Biochemist: The target is a phosphoesterase from Eubacteriales: MKIALVSDTHGVCRKELFDHIKNCDYLIHTGDFDNERTYNRFLNCGIPMYAVRGNCDHGEWASYLHEFVSVPINGKLFYLVHNKADLPFDLTDADFIIFGHTHVFTHYDRYGKVFINPGSAGADRGDGKGIAILELTDNGYDVERILL

The starting minibinder is: LRDLQRLMKRAASAVDDLGPGATPAEYRQGIDDVAATFSPQSLRNAAEVARDPALVERLLERIRVFLSSEELYEAFVAAFLEFVRDRLLNQ

Structure prediction before any mutation:
């Protein structure tokens, strides 16, 4: 099972990004779409999307996004948030924590929880532009960063 | 309790963002900068809860997973406890 991880697109959504994710089973977007047009492009790209609201997401379209989402995928519990500081204080049940905000690709394990920030797909602040592909396997997972 | 938890999470994030190369004074400054974004009432609420040192220690144990490494966690704990003593409880 493959899950596309995208964050901080900031109004930039080129065809190359969608070519990389088209075969994924799910899309997670951890916020900062910046505008409704970009949000709708991801919503309508043909992949089921889970999304959270980022700090740059304003307007009526963004008011329907939650700041935190908990979703089971393939027997694993995913906590989704734009800013890691906005996570619930109790993480006991979480397996994966997907976040954004910093524009820095980040992947680490802490006490049985996997933290992933795919970096920024649209705004290079010194770490390049990219997305991540998370593959859930029978015995674990793999994370691949894709530079755009 | 919410105000202390929110303060602690924001402070932990600030320390984590500084990374392992910062000094104790820089970690403490990061926490002070976070506290400056809170209303005086929120800080008073957090201080009331922080008077229970056993509760503070339990919350610090739970925040451990929010820091990307054990070294950052230990740096955060030292700076945060100093902040609690100096700023939060000494009103």
């Amino acid at each position: 099972m493959k899950i596309a991880l995208v964050s901080d697109t900031h109004g930039v959504c080129r065809k190359e990004l969608f070519d990389h994710i088209k075969n994924c089973d799910y899309l997670i977007h951890t916020g900062d779409f910046d505008n409704e047009r970009t949000y709708n492009r991801f919503l309508n790209c043909g992949i089921p999307m889970y999304a959270v609201r980022g700090n740059c997401d304003h307007g009526e379209w963004a008011s329907y996004l939650h700041e935190f989402v908990s979703v089971p995928i393939n027997g694993k519990l995913f906590y989704l948030v734009h800013n890691k500081a906005d996570l619930p204080f109790d993480l006991t049940d979480a397996d994966f924590i997907i976040f954004g905000h910093t524009h820095v690709f980040t992947h680490y394990d802490r006490y049985g929880k996997v933290f992933i920030n795919p970096g920024s797909a649209g705004a290079d602040r010194g770490d390049g532009k990219g997305i991540a592909i998370l593959e859930l396997t029978d015995n674990g997972y793999d994370v691949e960063r894709i530079l755009l | 309790l919410r105000d202390l938890q929110r303060l602690m999470k924001r402070a932990a994030s600030a320390v984590d963002d500084l990374g392992p190369g910062a000094t104790p004074a820089e970690y403490r400054q990061g926490i002070d900068d976070v506290a400056a974004t809170f209303s005086p009432q929120s800080l008073r609420n957090a201080a009331e809860v922080a008077r229970d040192p056993a509760l503070v220690e339990r919350l610090l144990e739970r925040i451990r997973v929010f820091l990307s490494s054990e070294e950052l966690y230990e740096a955060f704990v030292a700076a945060f406890l100093e902040f609690v003593r100096d700023r939060l409880l000494n009103q």

Structural biologist: All structures and effects here come from computation, not from experiment.

Biochemist: Binder Y73, in helix 5, only grazes target R110. Is Y73→H predicted to be deleterious to binding?

Structural biologist: No, it looks neutral. Histidine also just brushes R110, and binder R64 gains a hydrogen bond to target Y111. The position seems peripheral, and the starting design remains the running best.

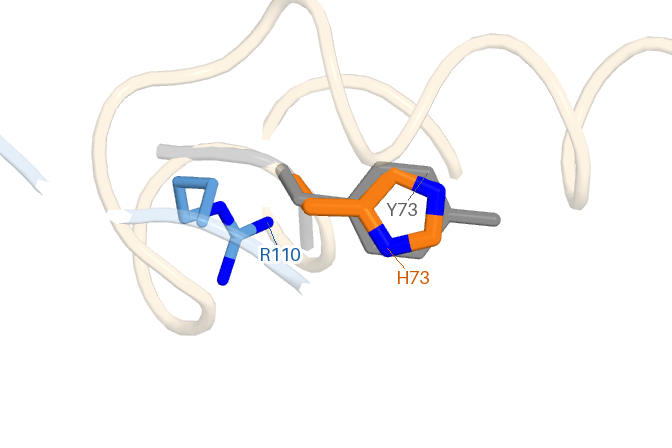
Y73→H beside target R110, with the old side chain in gray, the new one in orange and target residues in blue. The close-ups each come from a single predicted structure, whose polar contacts are dashed; a bond that most other predictions lack is treated as absent in the text.

Biochemist: Binder K9, in helix 1, lies against target F89 and hydrogen-bonds to the backbone of target L87. After K9→V, does the binder attach better?

Structural biologist: Yes, it is predicted to attach far better. Valine gives up the hydrogen bond but touches target A85 as well as F89. Binder D17 and R62 gain salt bridges to target K84 and D90, respectively, while binder M8 leaves F89 and binder F66 loses its backbone hydrogen bond to K84. A compact nonpolar side chain probably suits this hydrophobic patch. This design becomes the running best.

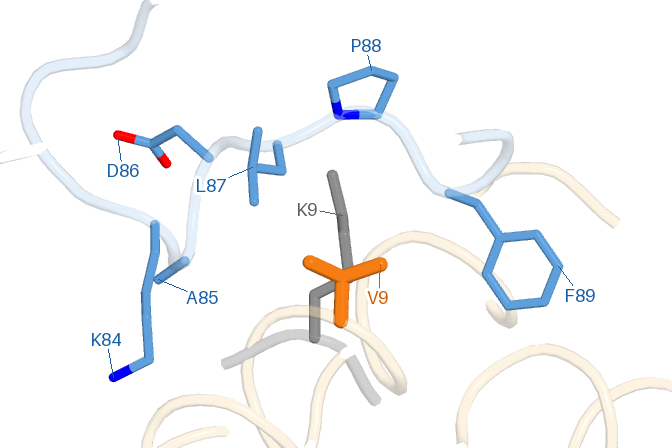
K9→V with the target loop from K84 to F89.

Biochemist: With V9 in place, binder S13 in helix 1 touches target K84 and A85. Would you expect S13→Y to destabilise the complex?

Structural biologist: Yes, I expect a large destabilisation. Tyrosine touches the same residues, but binder D17 loses its salt bridge to K84. The ring may be too bulky where the helix meets this loop, so serine stays.

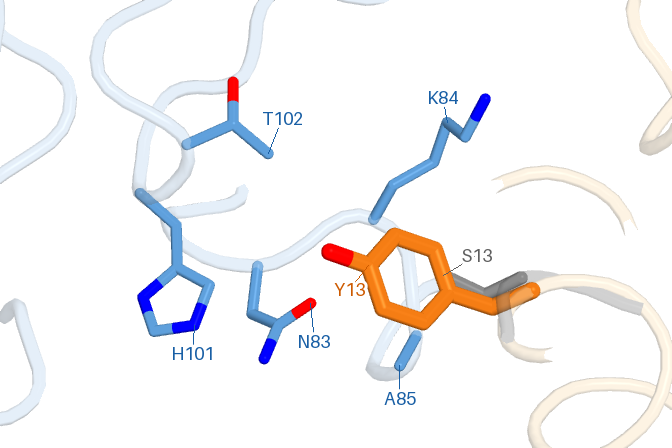
S13→Y near target N83, K84 and A85.

Biochemist: Binder E70, in helix 5, forms a salt bridge with target R110 and a hydrogen bond with target Y111. Is E70→D deleterious?

Structural biologist: No, it is computed to be neutral. The shorter aspartate keeps the salt bridge and loses the hydrogen bond, suggesting that the charge matters more. The running best keeps E70.

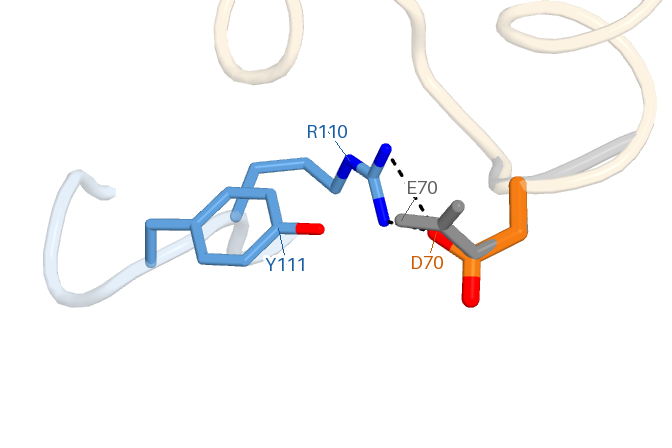
E70→D with target R110 and Y111.

Biochemist: Binder D16, in helix 1, rests against target K84 and pairs with its charge. Does D16→Q make the binder attach better?

Structural biologist: No, predicted attachment is about as before. Glutamine still touches K84 without the salt bridge, perhaps tolerated because binder D17 also pairs with that lysine. D16 is retained.

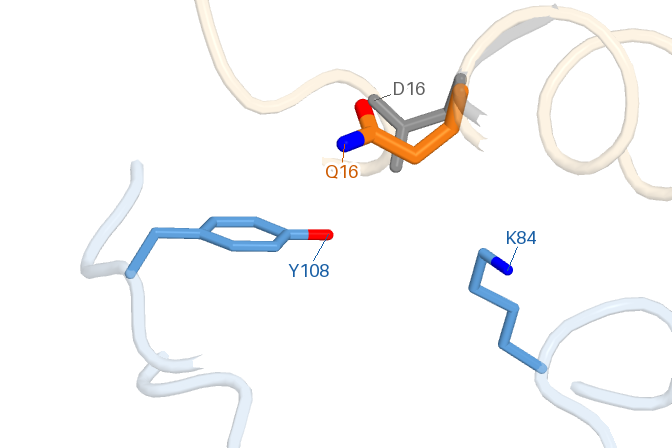
D16→Q with target K84 and Y108.

Biochemist: Binder F66, in helix 4, sits among target L87, F89 and L91. Would you expect F66→Y to destabilise the complex?

Structural biologist: Yes, the complex is likely destabilised. Tyrosine keeps those contacts and even adds a hydrogen bond to the backbone of target P88. Its extra length may fit poorly here, and the replacement is dropped.

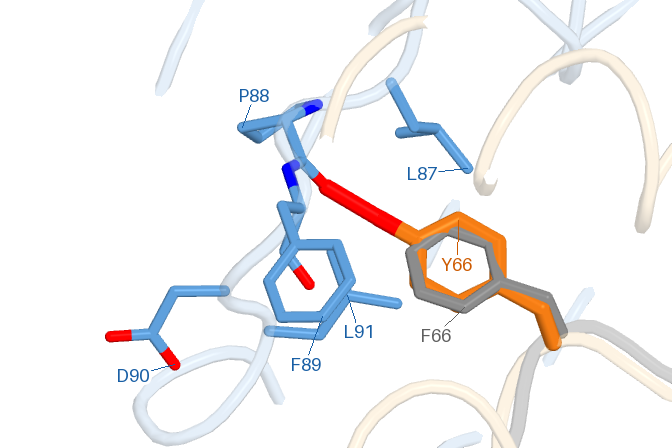
F66→Y with target residues L87 to L91.

Biochemist: Back in helix 1, binder V9 touches target A85 and F89. Is V9→R deleterious to binding?

Structural biologist: Yes, strongly so in the prediction. Arginine hydrogen-bonds to the backbone of target A85 and L87, but binder R10 loses contact with A85, and binder S13 and D17 with target K84. The long charged chain probably disturbs how the helix seats. Valine stays.

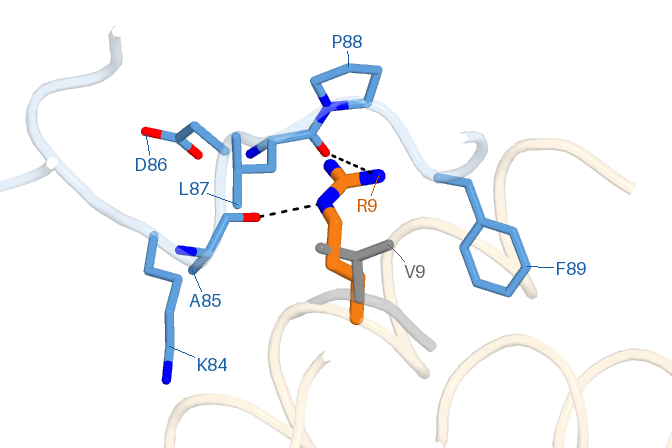
V9→R with target residues K84 to F89.

Biochemist: Binder Q5, also in helix 1, leans on target F89. After Q5→I, does the binder attach better?

Structural biologist: No, it is predicted to attach far less well, so Q5 stays. Isoleucine still touches F89, and binder V65 gains contact with target Y111. The contacts do not explain the loss.

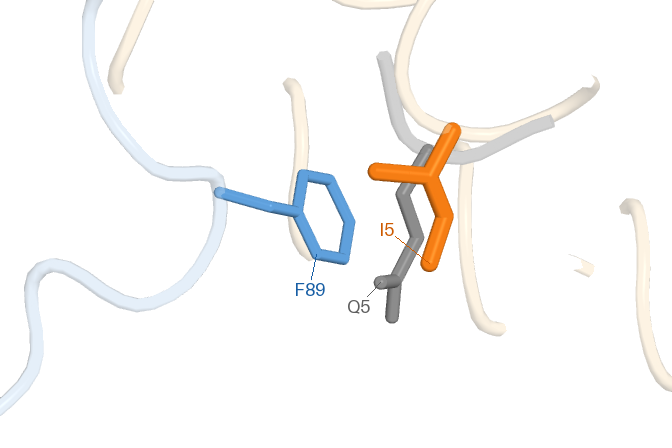
Q5→I beside target F89.

Biochemist: Binder I63 meets target F89 from helix 4. Would you expect I63→F to destabilise the complex?

Structural biologist: Yes, the modelled complex is less stable. Phenylalanine still reaches F89, and binder M8 joins it, but binder R62 loses that contact, and binder S13 and D17 lose target K84. The larger ring may displace its neighbours. Isoleucine is kept.

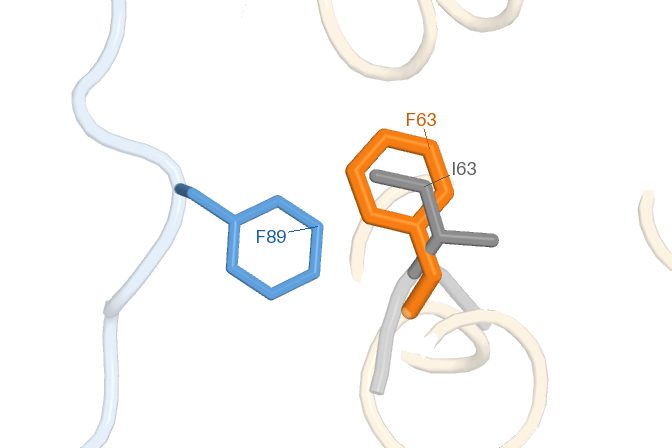
I63→F beside target F89.

Biochemist: Returning to binder F66, against target L87, F89 and L91, is F66→W deleterious?

Structural biologist: Yes, predicted binding is far worse. Tryptophan touches those residues plus target P88, while the salt bridge from binder D17 to target K84 disappears. As with tyrosine, limited room is a plausible reason. The running best is unchanged.

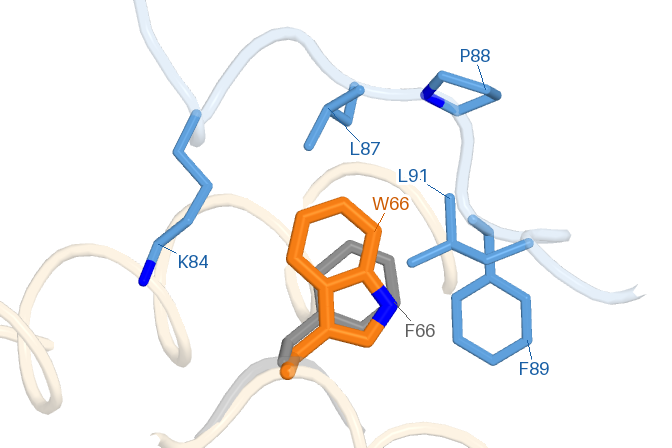
F66→W with target K84, L87, P88, F89 and L91.

Biochemist: At that same hydrophobic site, does the binder attach better after F66→H?

Structural biologist: Yes, it is predicted to attach better. Histidine keeps the contacts with target L87, F89 and L91 and hydrogen-bonds to the backbone of target P88 and F89. Binder M8 regains F89 and binder V65 reaches target L91 and Y111, although binder D17 and R62 lose their salt bridges. A smaller polar ring probably satisfies the loop's backbone without crowding it. H66 joins V9 in the running best.

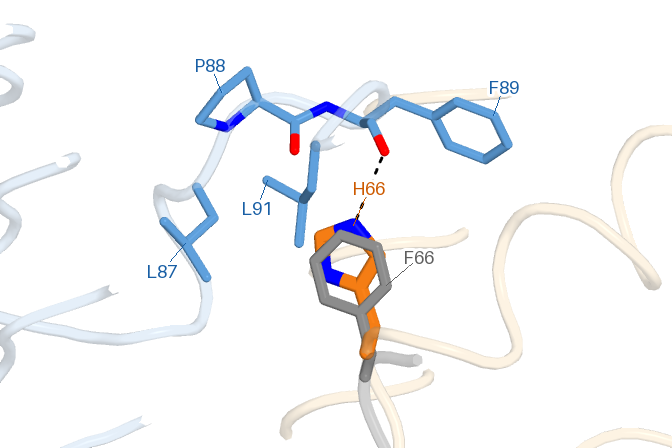
F66→H with target L87, P88, F89 and L91.

Biochemist: Next door in helix 4, binder V65 now touches target L91, R110, Y111 and K113. Would you expect V65→L to destabilise the complex?

Structural biologist: No, predicted stability stays about the same. Leucine has the same partners. Binder D17 regains its salt bridge, and binder R64 hydrogen-bonds to Y111 but approaches the like charge of R110. These effects may offset each other, and V65 remains.

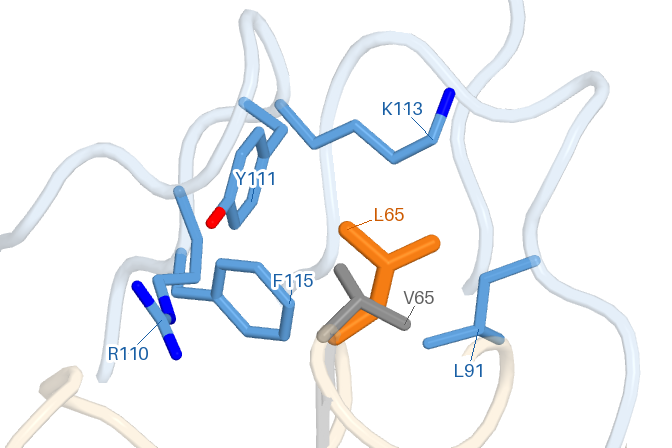
V65→L among target L91, R110, Y111, K113 and F115.

Biochemist: Binder R62, in helix 4, lies against target F89. Is R62→Q deleterious?

Structural biologist: No, it is modelled as neutral. Glutamine also contacts F89, though binder V65 loses touch with target Y111. The positive charge appears dispensable in this design, but the running best keeps R62.

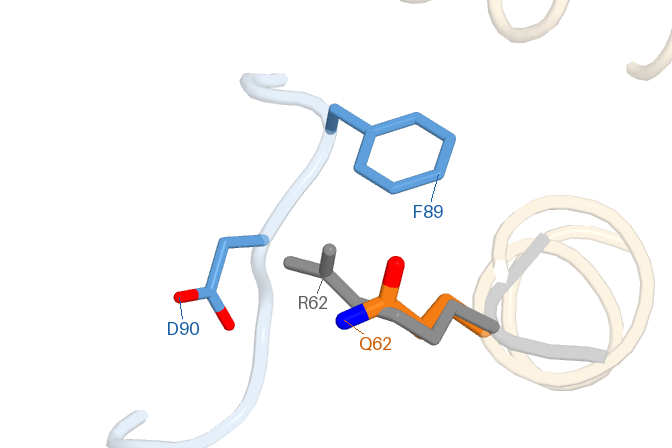
R62→Q with target F89 and D90.

Biochemist: Binder E70 still pairs with target R110 and hydrogen-bonds to target Y111. With H66 present, does E70→D make the binder attach better?

Structural biologist: No, it is expected to attach about as before. Aspartate again keeps only the salt bridge, so the hydrogen bond seems to add little in either setting. E70 stays.

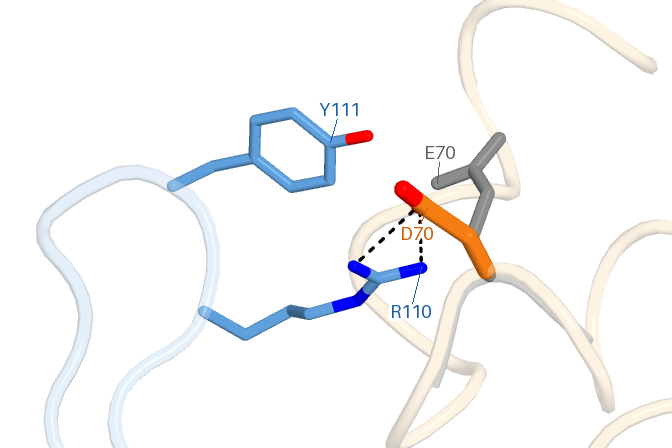
E70→D beside target R110 and Y111.

Biochemist: R62→E reverses the charge of the binder arginine resting on target F89. Would you expect it to destabilise the complex?

Structural biologist: No, stability likely stays the same, and the replacement is not carried forward. Glutamate touches F89 too. Since positive, neutral and negative side chains fare alike, their shared methylene groups probably supply what is needed.

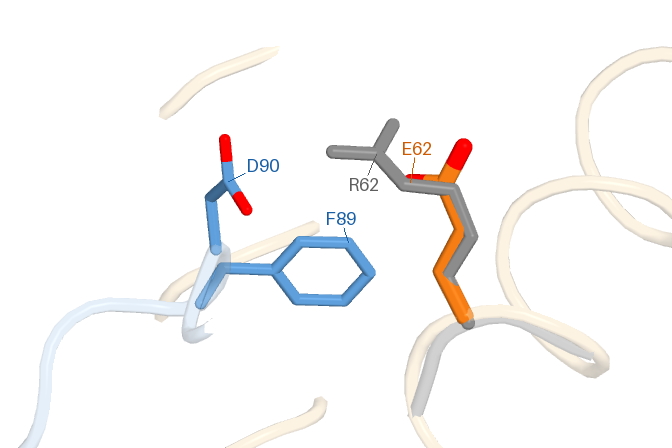
R62→E with target F89 and D90.

Biochemist: Binder V9 still contacts target A85 and F89. Is V9→R deleterious alongside H66?

Structural biologist: Yes, predicted binding is again far worse. Arginine hydrogen-bonds to the backbone of target A85 and L87, but it and binder R10 no longer nestle against A85, and binder S13 loses its hydrogen bond there. The new bonds apparently cannot replace a close fit, so valine stays.

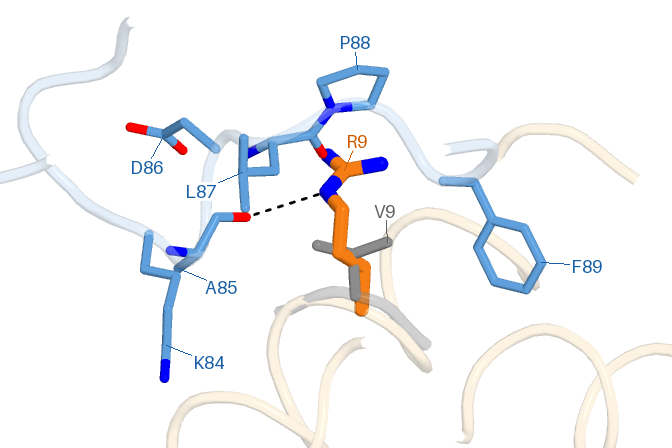
V9→R beside the target loop from K84 to F89.

Biochemist: Which design is best overall?

Structural biologist: The one carrying K9→V and F66→H, which has a confidently modelled interface and is predicted to bind far better than the start: LRDLQRLMVRAASAVDDLGPGATPAEYRQGIDDVAATFSPQSLRNAAEVARDPALVERLLERIRVHLSSEELYEAFVAAFLEFVRDRLLNQ

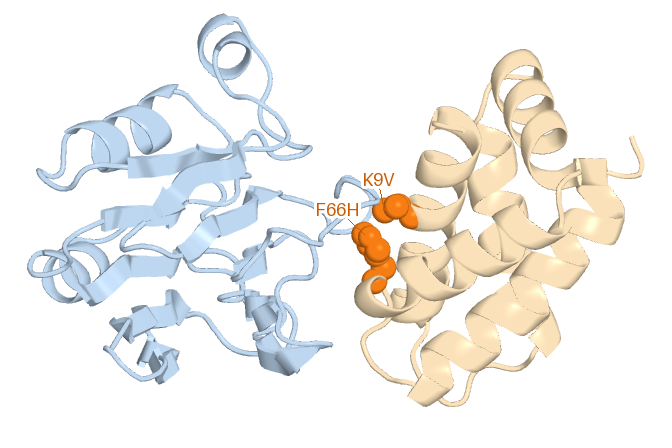
The whole final complex, with the target in pale blue, the binder in pale orange and side chains that differ from the start as orange spheres.

Biochemist: So what does this target want from a binder?

Structural biologist: The predictions favor a close fit of helices 1 and 4 around the target loop from K84 to L91, especially F89. On the binder, that means compact, nonpolar valine at 9 and histidine at 66, a small ring that can hydrogen-bond to the loop's backbone. They also favor keeping Q5, the small S13 and the aliphatic I63, though each is compared with only one alternative.

There is more freedom elsewhere on the binder: either acid at 70 pairs with target R110, valine or leucine serves at 65, and positions 16, 62 and 73 tolerate the replacements tried. The predictions disfavor long positive side chains at 9, isoleucine at 5, bulky rings at 13 and 63, and rings larger than phenylalanine at 66, even when these add contacts or hydrogen bonds.